# A nanobody against a Desulfobacteraceae cupin domain

The surface covered by this nanobody combined a hydrophobic patch on the target's strands, a cluster of glutamates beside it, and surrounding loops bearing aromatic and charged side chains. The target was a cupin type-2 domain-containing protein from unclassified Desulfobacteraceae.

Target sequence: MEKISISENFRTFDKYWQSKVVSRLNNQSVKLVKLRGEFDWHHHQSEDELYLVLKGKLTLRFRNKTIELNEGEFSVISKGTEHQIIASDEVQLMGIEPQSTLNSTAEESKPDPAASTAAKGGK

Starting nanobody: QVQLQESGGGLVQAGGSLRLSCAASGSLSSFLILGWYRQAPGKQRELVAVIARKNTEYADSVKGRFTISRDNAKNTVYLQMDSLRPEDTAVYYCNAAESILQTPPYWGQGTQVTVSS

This is the structural model for those sequences.
């Protein structure tokens, strides 16, 4: 059991729109991501997602309303719900979603210990 | 269900260029996030480039040399690689996700890029 520091984990980020798994519970992944910009209308066909704002302001547009999430606020976006995501400035987000993605083995692969002994570039 | 297939890899001399293609079996327009990753021998897979509609991000080691783009009409995402270096040698994978939070569930099988000095 390890304590997870959100602020320390965000210091390791160098790119937007790349989520980092920081913990798992049951069949859910807890992820951190930095967002900036506008993301076109889309929906998630297989899973609900929780979006918790840790820093900044996130705007969620739905077909019939707009929600603004400030620091410490969250929303659960149901599968199949069309939405647009807008981050006019940097937003630091924690997300929760199921682990049951079809092809996530590349990001969850362990380092190759035999090949990396002499040229280790692990994280 | 979507399948991704990379092509365009090969052997090229340092300073040369390659364009990788990733063809999708389904509509590429249904994906919010498309990306290219690479894995060199003995290293972990790393992000190379990602595109969310018109917004792009690059690994620092390739910024200014690589360009990611998408063509929804052809259901294809591209990685233009210029000024190639031996350290760019790796298997390159494309991937796709429906949301920003989603660990990309769709990955190609990879294409080898080898840059000789």
């Amino acid at each position: 059991m390890e304590k997870i520091s959100i602020s320390e984990n965000f210091r390791t980020f160098d790119k937007y729109w790349q989520s980092k798994v920081v913990s798992r519970l049951n069949n859910q992944s807890v992820k951190l991501v930095k967002l900036r910009g506008e993301f076109d209308w889309h929906h998630h066909q297989s899973e609900d997602e929780l979006y918790l704002v840790l820093k900044g302001k996130l705007t969620l547009r739905f077909r019939n309303k707009t929600i603004e999430l400030n620091e410490g606020e969250f929303s659960v976006i149901s599968k199949g719900t069309e939405h647009q995501i807008i981050a006019s400035d940097e937003v630091q987000l924690m997300g929760i979603e199921p682990q049951s993605t079809l092809n996530s083995t590349a990001e969850e692969s362990k380092p190759d210990p035999a090949a990396s002994t002499a040229a280790k570039g692990g994280k | 269900q979507v399948q991704l297939q990379e092509s365009g890899g090969g052997l090229v001399q340092a300073g040369g260029s390659l364009r990788l293609s990733c063809a999708a079996s389904g509509s590429l327009s249904s994906f919010l996030i498309l990306g290219w990753y690479r894995q060199a021998p003995g290293k972990q897979r790393e992000l190379v480039a990602v595109i969310a509609r018109k917004n792009t991000e690059y690994a620092d080691s390739v910024k200014g040399r690589f360009t990611i783009s998408r063509d929804n009409a052809k259901n294809t995402v591209y990685l233009q690689m210029d000024s190639l270096r031996p350290e760019d040698t790796a298997v390159y994978y494309c991937n796709a996700a429906e949301s920003i939070l989603q660990t990309p569930p769709y990955w190609g099988q990879g294409t080898q890029v080898t840059v000789s000095s």

All structures and binding effects here were computed rather than measured, and may be mistaken. Each step made one or two swaps in the parent, the best design up to that point, and was compared with it. Numbering runs sequentially along each chain, not by an antibody scheme. Target residues are marked as such, and all others are the binder's.

## CDR2 at the tryptophan loop, CDR3 over the strands

Step 1 combined I33S in CDR1 with N55S in CDR2. I33 had grazed target W17 and F39, and N55 had rested against target W17. In a word, the prediction for the pair was worse. The variant could not be placed reliably on the target, and the parent stayed. Two small serines may have left the tryptophan poorly covered, though neither swap was tested alone.

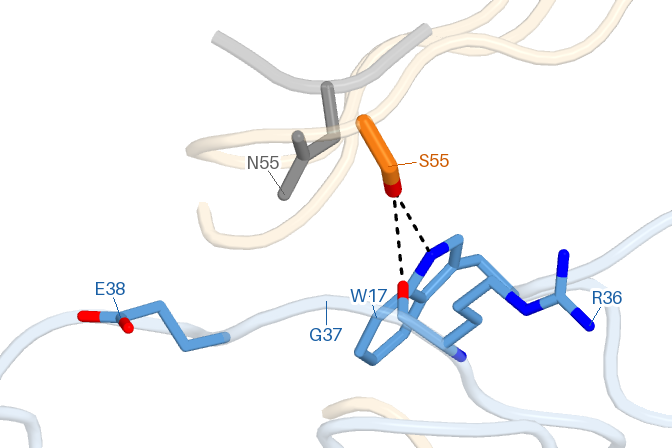
N55S, with the old side chain in gray, the new one in orange, and target W17, R36, G37 and E38 in blue. Each close-up shows one of several predicted models, with close polar atoms joined by dashes; the description keeps to bonds found in a majority of the models.

Step 2 made E98N and L101D in CDR3. E98 had hydrogen-bonded to the backbone of target Q45. L101 had lain against target E49, Y51 and G95, with its backbone bonded to target S19 and K31. The predicted outcome was a loss of affinity. No dependable complex emerged, and the pair was dropped. Aspartate at 101 would have replaced a nonpolar contact with a like charge near target E49, a plausible cause.

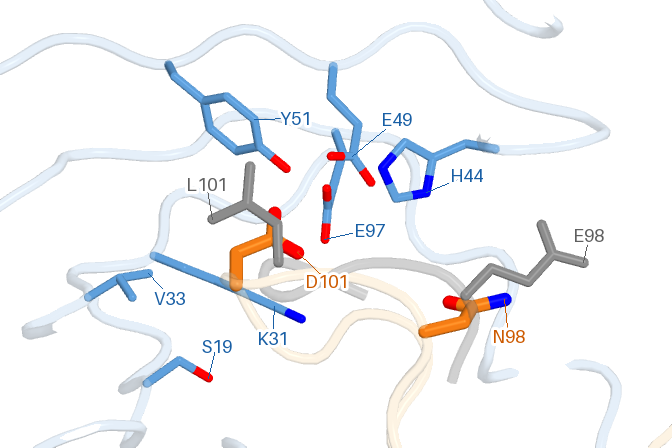
L101D and E98N among target S19, K31, H44, E49, Y51 and E97.

Step 3 paired I100R with P104A. I100 had nestled among target V33, L35, F39 and I85, while P104 had just reached target E107. Had these swaps been adopted, the target was expected to be held more weakly. The variant's position was uncertain, and it was set aside. Burying arginine's charge in a hydrophobic patch was probably costly, although losing the proline could also have mattered.

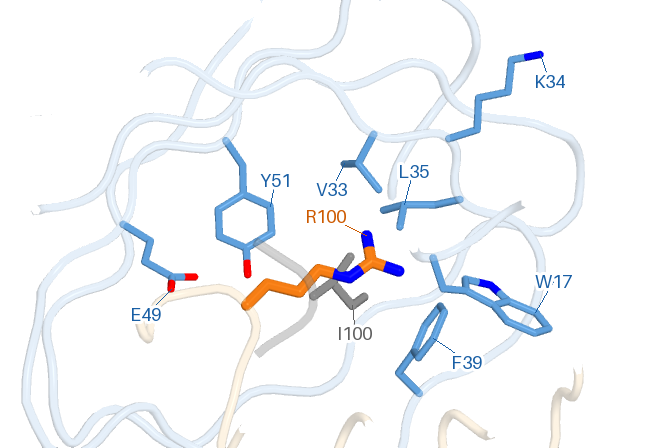
I100R laid onto the parent's pose, with target V33, L35, F39 and Y51.

Step 4 made the single swap N55D, where asparagine had leaned on target W17. The modelled outcome for engagement of the target was an improvement, and N55D entered the parent. Aspartate kept the same contact, but the nanobody shifted so that framework Y37 hydrogen-bonded to target Q18 and V50 met target W17. The swap added a negative charge with little change in shape. The gain may have come from the new seating, since the residue's own contacts did not explain it.

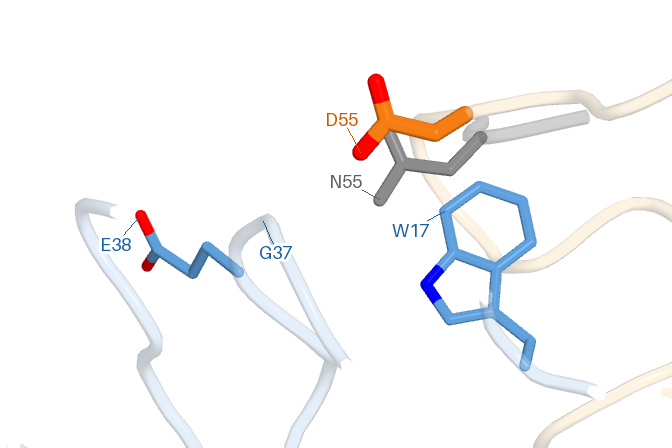
N55D beside target W17, G37 and E38.

## Along the CDR3 loop

Step 5 concerned Q102E, at a glutamine that had hydrogen-bonded to the backbone of target W17. It left predicted binding about the same. Glutamate only skimmed target S19, K31 and E97. As the binder moved, R45 formed a salt bridge with target D112, A52 met target W17, and R53 met target F39. These gains may have offset the lost bond. The swap was not kept.

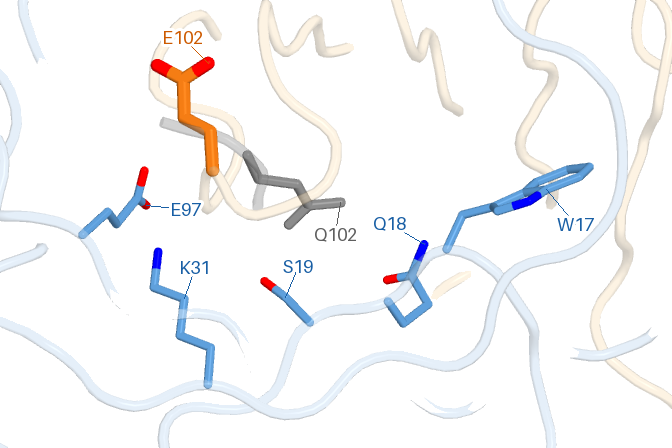
Q102E with target W17, Q18, S19, K31 and E97.

Step 6 joined K54R in CDR2 to P105Y in CDR3. K54 had made no lasting contact, and P105 had brushed target S100. Predicted affinity was essentially unaltered, so the parent stayed. R54 found no steady partner either, Y105 lightly touched target N103, and A52 gained contact with target W17. Both swapped positions seemed too peripheral for these changes to matter much.

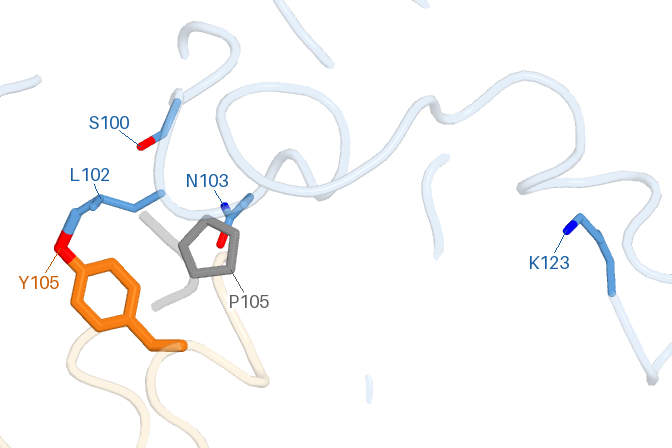
P105Y near target S100, L102, N103 and K123.

Step 7 introduced S99Q and I100Y. S99 had hydrogen-bonded to target E49, and I100 had fitted against target L35, F39, Y51 and I85. One word summed up the computed result: worse. The variant had no convincing placement and was discarded. Tyrosine may have been too bulky or polar for the space that isoleucine filled, but the glutamine's share was unknown.

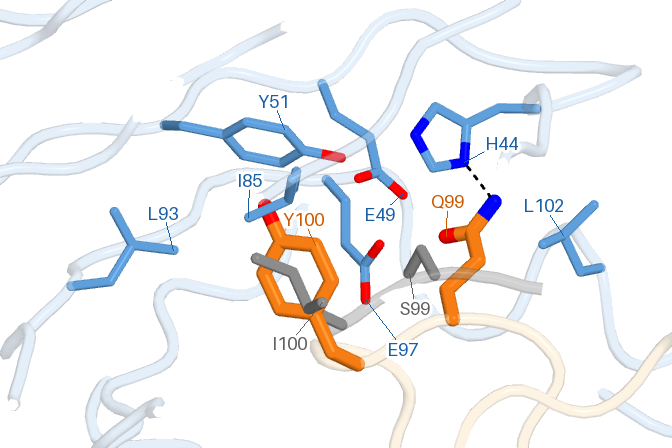
I100Y and S99Q with target H44, E49, Y51, I85 and E97.

Step 8 tried I33M with L101H. I33 had been in faint contact with target W17. L101 had pressed against target E49, Y51, G95 and E97 while making its backbone bonds to target S19 and K31. A loss of affinity was predicted. The binding arrangement was unresolved, and neither swap was retained. As in step 2, a more polar residue had replaced L101, which suggested, without isolating it, a preference for a nonpolar side chain there.

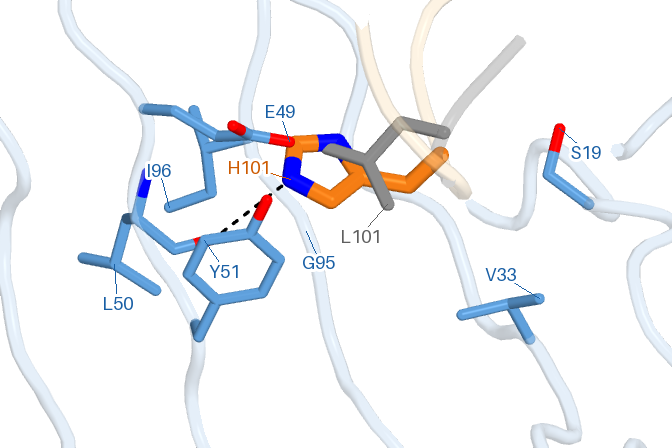
L101H among target S19, V33, E49, Y51 and G95.

## The target's loops and glutamate cluster

Step 9 made K54N and E57P in CDR2. K54 had lacked a stable partner, whereas E57 had lain along target K15 and W17 and bonded to the backbone of target Y16. With these swaps, the modelled hold on the target was weaker. No trustworthy complex was obtained, and the parent stood. Proline could not have reproduced glutamate's hydrogen bond and may have distorted the binder's backbone, making it the likelier culprit.

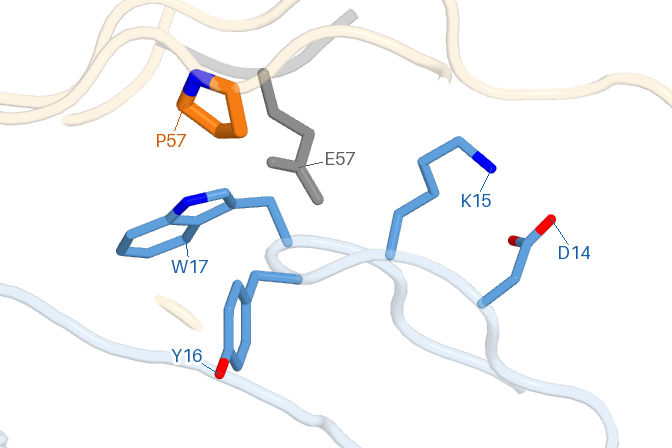
E57P beside target D14, K15, Y16 and W17.

Step 10 tested L32F alone in CDR1, where leucine had sat against target F39 and H42. For engagement of the target, the computed outcome was a loss. Phenylalanine touched the same residues, but Y37 lost its bond to target Q18, I100 parted from target I85, and L101 from target E97. The larger ring perhaps kept the rest of the binder from settling as closely. Leucine was retained.

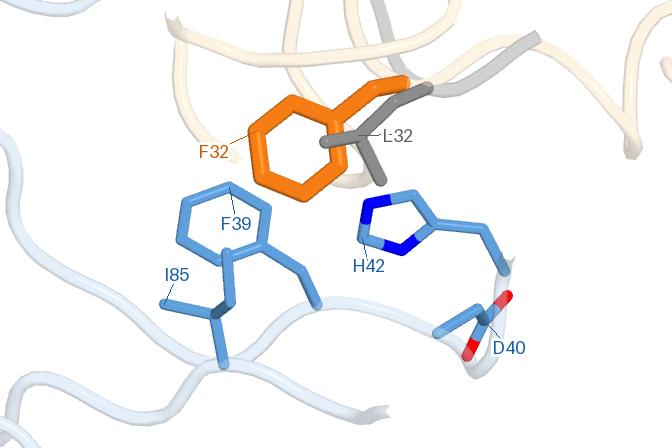
L32F with target F39, D40, H42 and I85.

Step 11 turned to S99R and P104D in CDR3. S99 had bonded to target E49, and P104 had no steady contact in this parent. The pair helped predicted binding, and both swaps were carried forward. R99 stretched along target H44 and E47 and formed salt bridges with target E47, E49 and E97, while D104 merely grazed target S100 and K123. The binder shifted, bringing R53 onto target F39 and T103 onto target S19 and K31, though E57 lost its bond to target Y16. A long, positive side chain suited the glutamate cluster and probably drove the gain, but S99R was never tested separately.

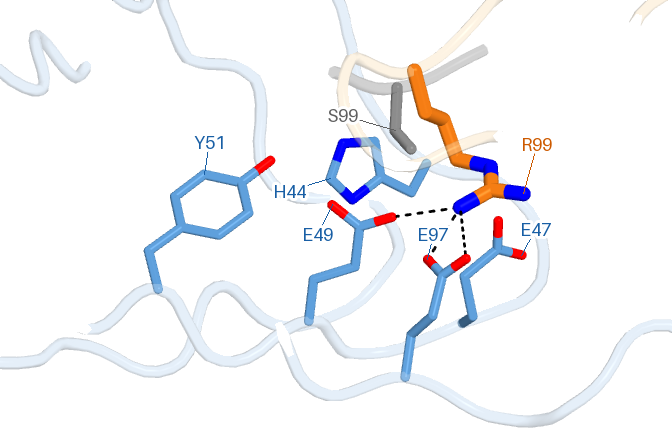
S99R with target H44, E47, E49, Y51 and E97.

## Around target W17, S19 and F39

Step 12 combined A52P and T56I in CDR2. A52 had been tucked against target W17 and F39, and the backbone of T56 had bonded to target R36. Predicted affinity was compromised, and the parent was kept. P52 preserved the aromatic contacts, but I56 had no steady partner. In the shifted complex, K54 replaced R53 against target E38, and the backbone of Q102 bonded to target S19. Either swap could have reshaped CDR2 enough to break the bond to target R36.

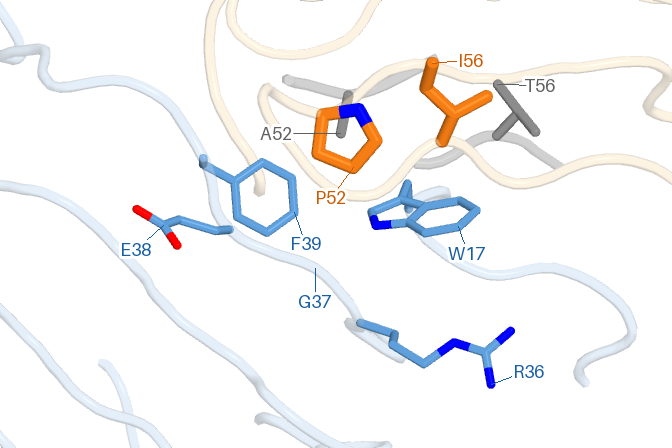
A52P and T56I beside target W17, R36, G37, E38 and F39.

Step 13 paired A52V with E57D. A52 had touched target W17 and F39, while E57 had contacted target K15 and W17 and formed a salt bridge with target R36. Put briefly, the prediction was roughly neutral. V52 kept both aromatic neighbors. D57 stayed against target K15 and W17, trading the salt bridge for a bond to the backbone of target Y16, perhaps an even exchange. The parent was unchanged.

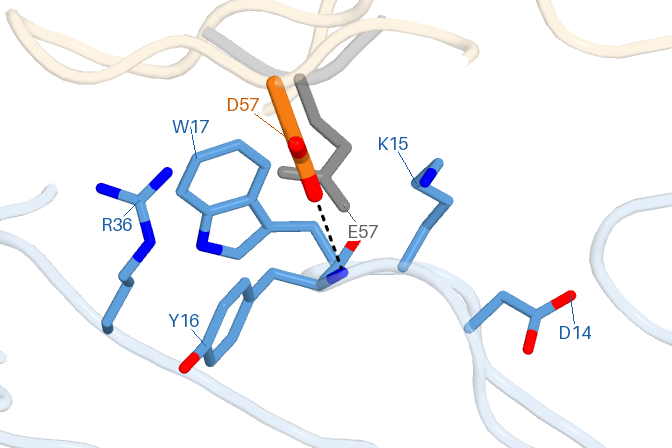
E57D with target D14, K15, Y16, W17 and R36.

Step 14 made L32R and T103I. L32 had rested on target F39 and H42, and T103 on target S19, V21 and K31. The predicted outcome was a large loss of affinity. The variant lacked a credible position on the target and was dropped. Arginine, like phenylalanine earlier, may have been too large at 32, while isoleucine removed a hydroxyl from partly polar surroundings. Their effects could not be separated.

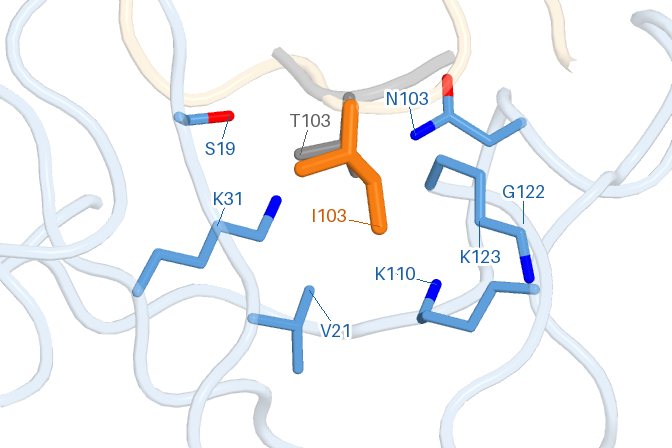
T103I near target S19, V21, K31 and N103.

Step 15 repeated Q102E, now in a parent whose glutamine only brushed target S19. Had it been adopted, the target was expected to be held about as tightly. Glutamate made the same light contact, while L101 lost its backbone bond to target S19 and its contact with target E49. Why those losses cost so little was unclear. Glutamine stayed.

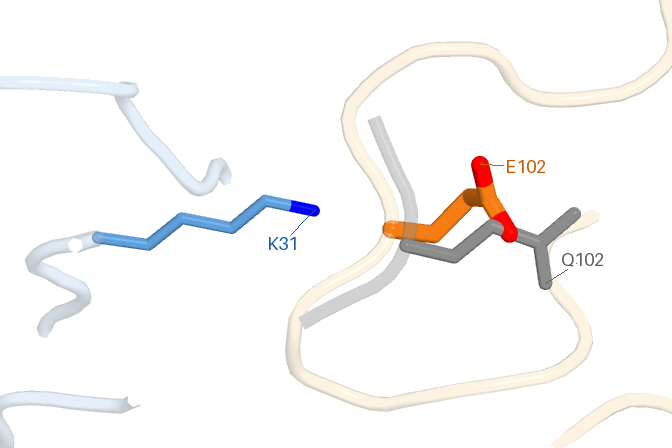
Q102E shown with target K31.

## CDR2 along the target's loop backbones

Step 16 combined S29W in CDR1 with V50K in CDR2. S29 had made no steady contact, and V50 had leaned on target W17. Modelled engagement of the target improved, and both swaps joined the parent. W29 also lacked a steady partner, whereas K50 lay against target W17 and hydrogen-bonded to the backbone of target Y16. As the binder shifted, E57 regained its bond to that backbone but left target W17 and R36, and Y37 lost its bond to target Q18. Lysine can cover a ring with its carbon chain while its tip donates a hydrogen bond, so it was the likelier contributor, though an indirect effect of W29 remained possible.

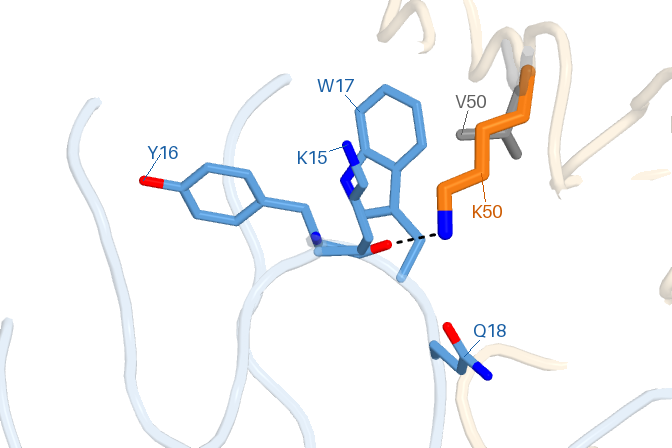
V50K beside target K15, Y16, W17 and Q18.

Step 17 took up D55K and T56I. D55 had touched target W17 and G37 and bonded to the backbone of target E38, while T56 had made its backbone bond to target R36. The pair badly hurt predicted binding. It yielded no reliable arrangement and was rejected. Reversing the charge at 55 near target R36 may have been unfavorable, but T56I had also featured in the loss at step 12 and could have shared the blame.

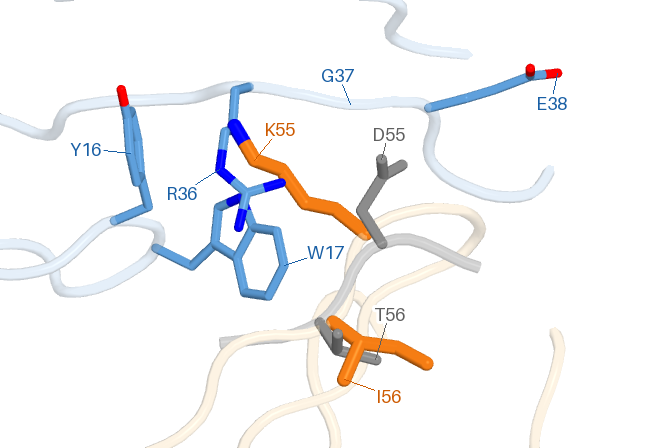
D55K and T56I laid onto the parent's pose, with target Y16, W17, R36, G37 and E38.

Step 18 revisited A52V and E57D. A52 had still sat against target W17 and F39, while E57 now lay against target K15 and Y16, bonded to the latter's backbone. Predicted affinity was severely compromised, and the parent stayed. V52 touched target W17 but not target F39, and D57 had only a salt bridge with target K15. The shifted binder gained bonds from K50 to target Q18 and from R53 to the backbone of target E38, and R53 met target W17. However, L32 left target H42, I33 left target W17, and L47 left target K15. The same swaps had been about neutral before S29W and V50K, so the new seating apparently left less room for them.

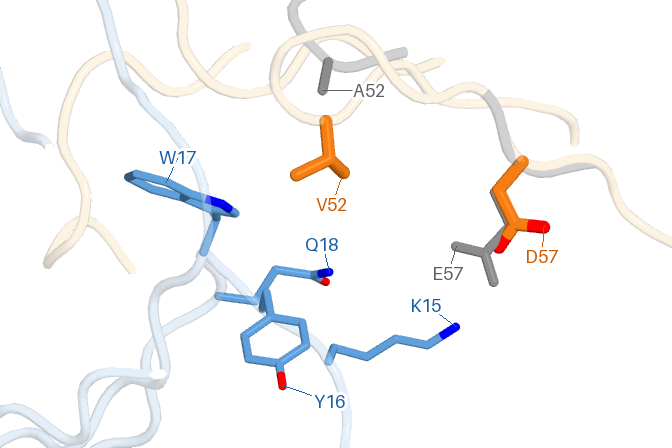
E57D and A52V, with the parent laid onto the new pose beside target K15, Y16, W17 and Q18.

## The whole interface

The best design came from step 16 and carried S29W, V50K, N55D, S99R and P104D. It was predicted to bind far better than the starting nanobody, with moderate confidence in the modelled interface.

Final sequence: QVQLQESGGGLVQAGGSLRLSCAASGSLWSFLILGWYRQAPGKQRELVAKIARKDTEYADSVKGRFTISRDNAKNTVYLQMDSLRPEDTAVYYCNAAERILQTDPYWGQGTQVTVSS

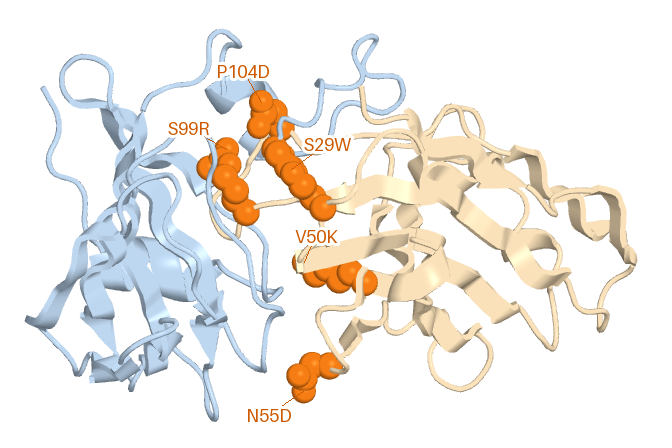
The whole final complex, with the target in pale blue, the binder in pale orange, and side chains that differ from the start as orange spheres.

In CDR3, the predictions favored aliphatic side chains at 100 and 101, with I100 against target L35, F39 and I85, and L101 against target Y51 and G95 while its backbone bonded to target S19 and K31. Next to them, they favored a long, positive residue at 99 to pair with target E49 and E97.

Around target W17 and F39, they favored leucine at 32, a small alanine at 52, and K50, D55 and E57 bonding to the target's loop backbones. R53 formed salt bridges with target E38 and D40, and the backbone of T56 bonded to target R36. W29 and D104 arrived alongside other swaps and had no demonstrated value of their own.

The predictions argued against extra bulk at 32, charged or aromatic replacements at 100 and 101, proline at 52 or 57, and lysine at 55 with isoleucine at 56, although most of that evidence came from paired swaps. They also favored rechecking any apparently neutral swap once the binder's seating had changed.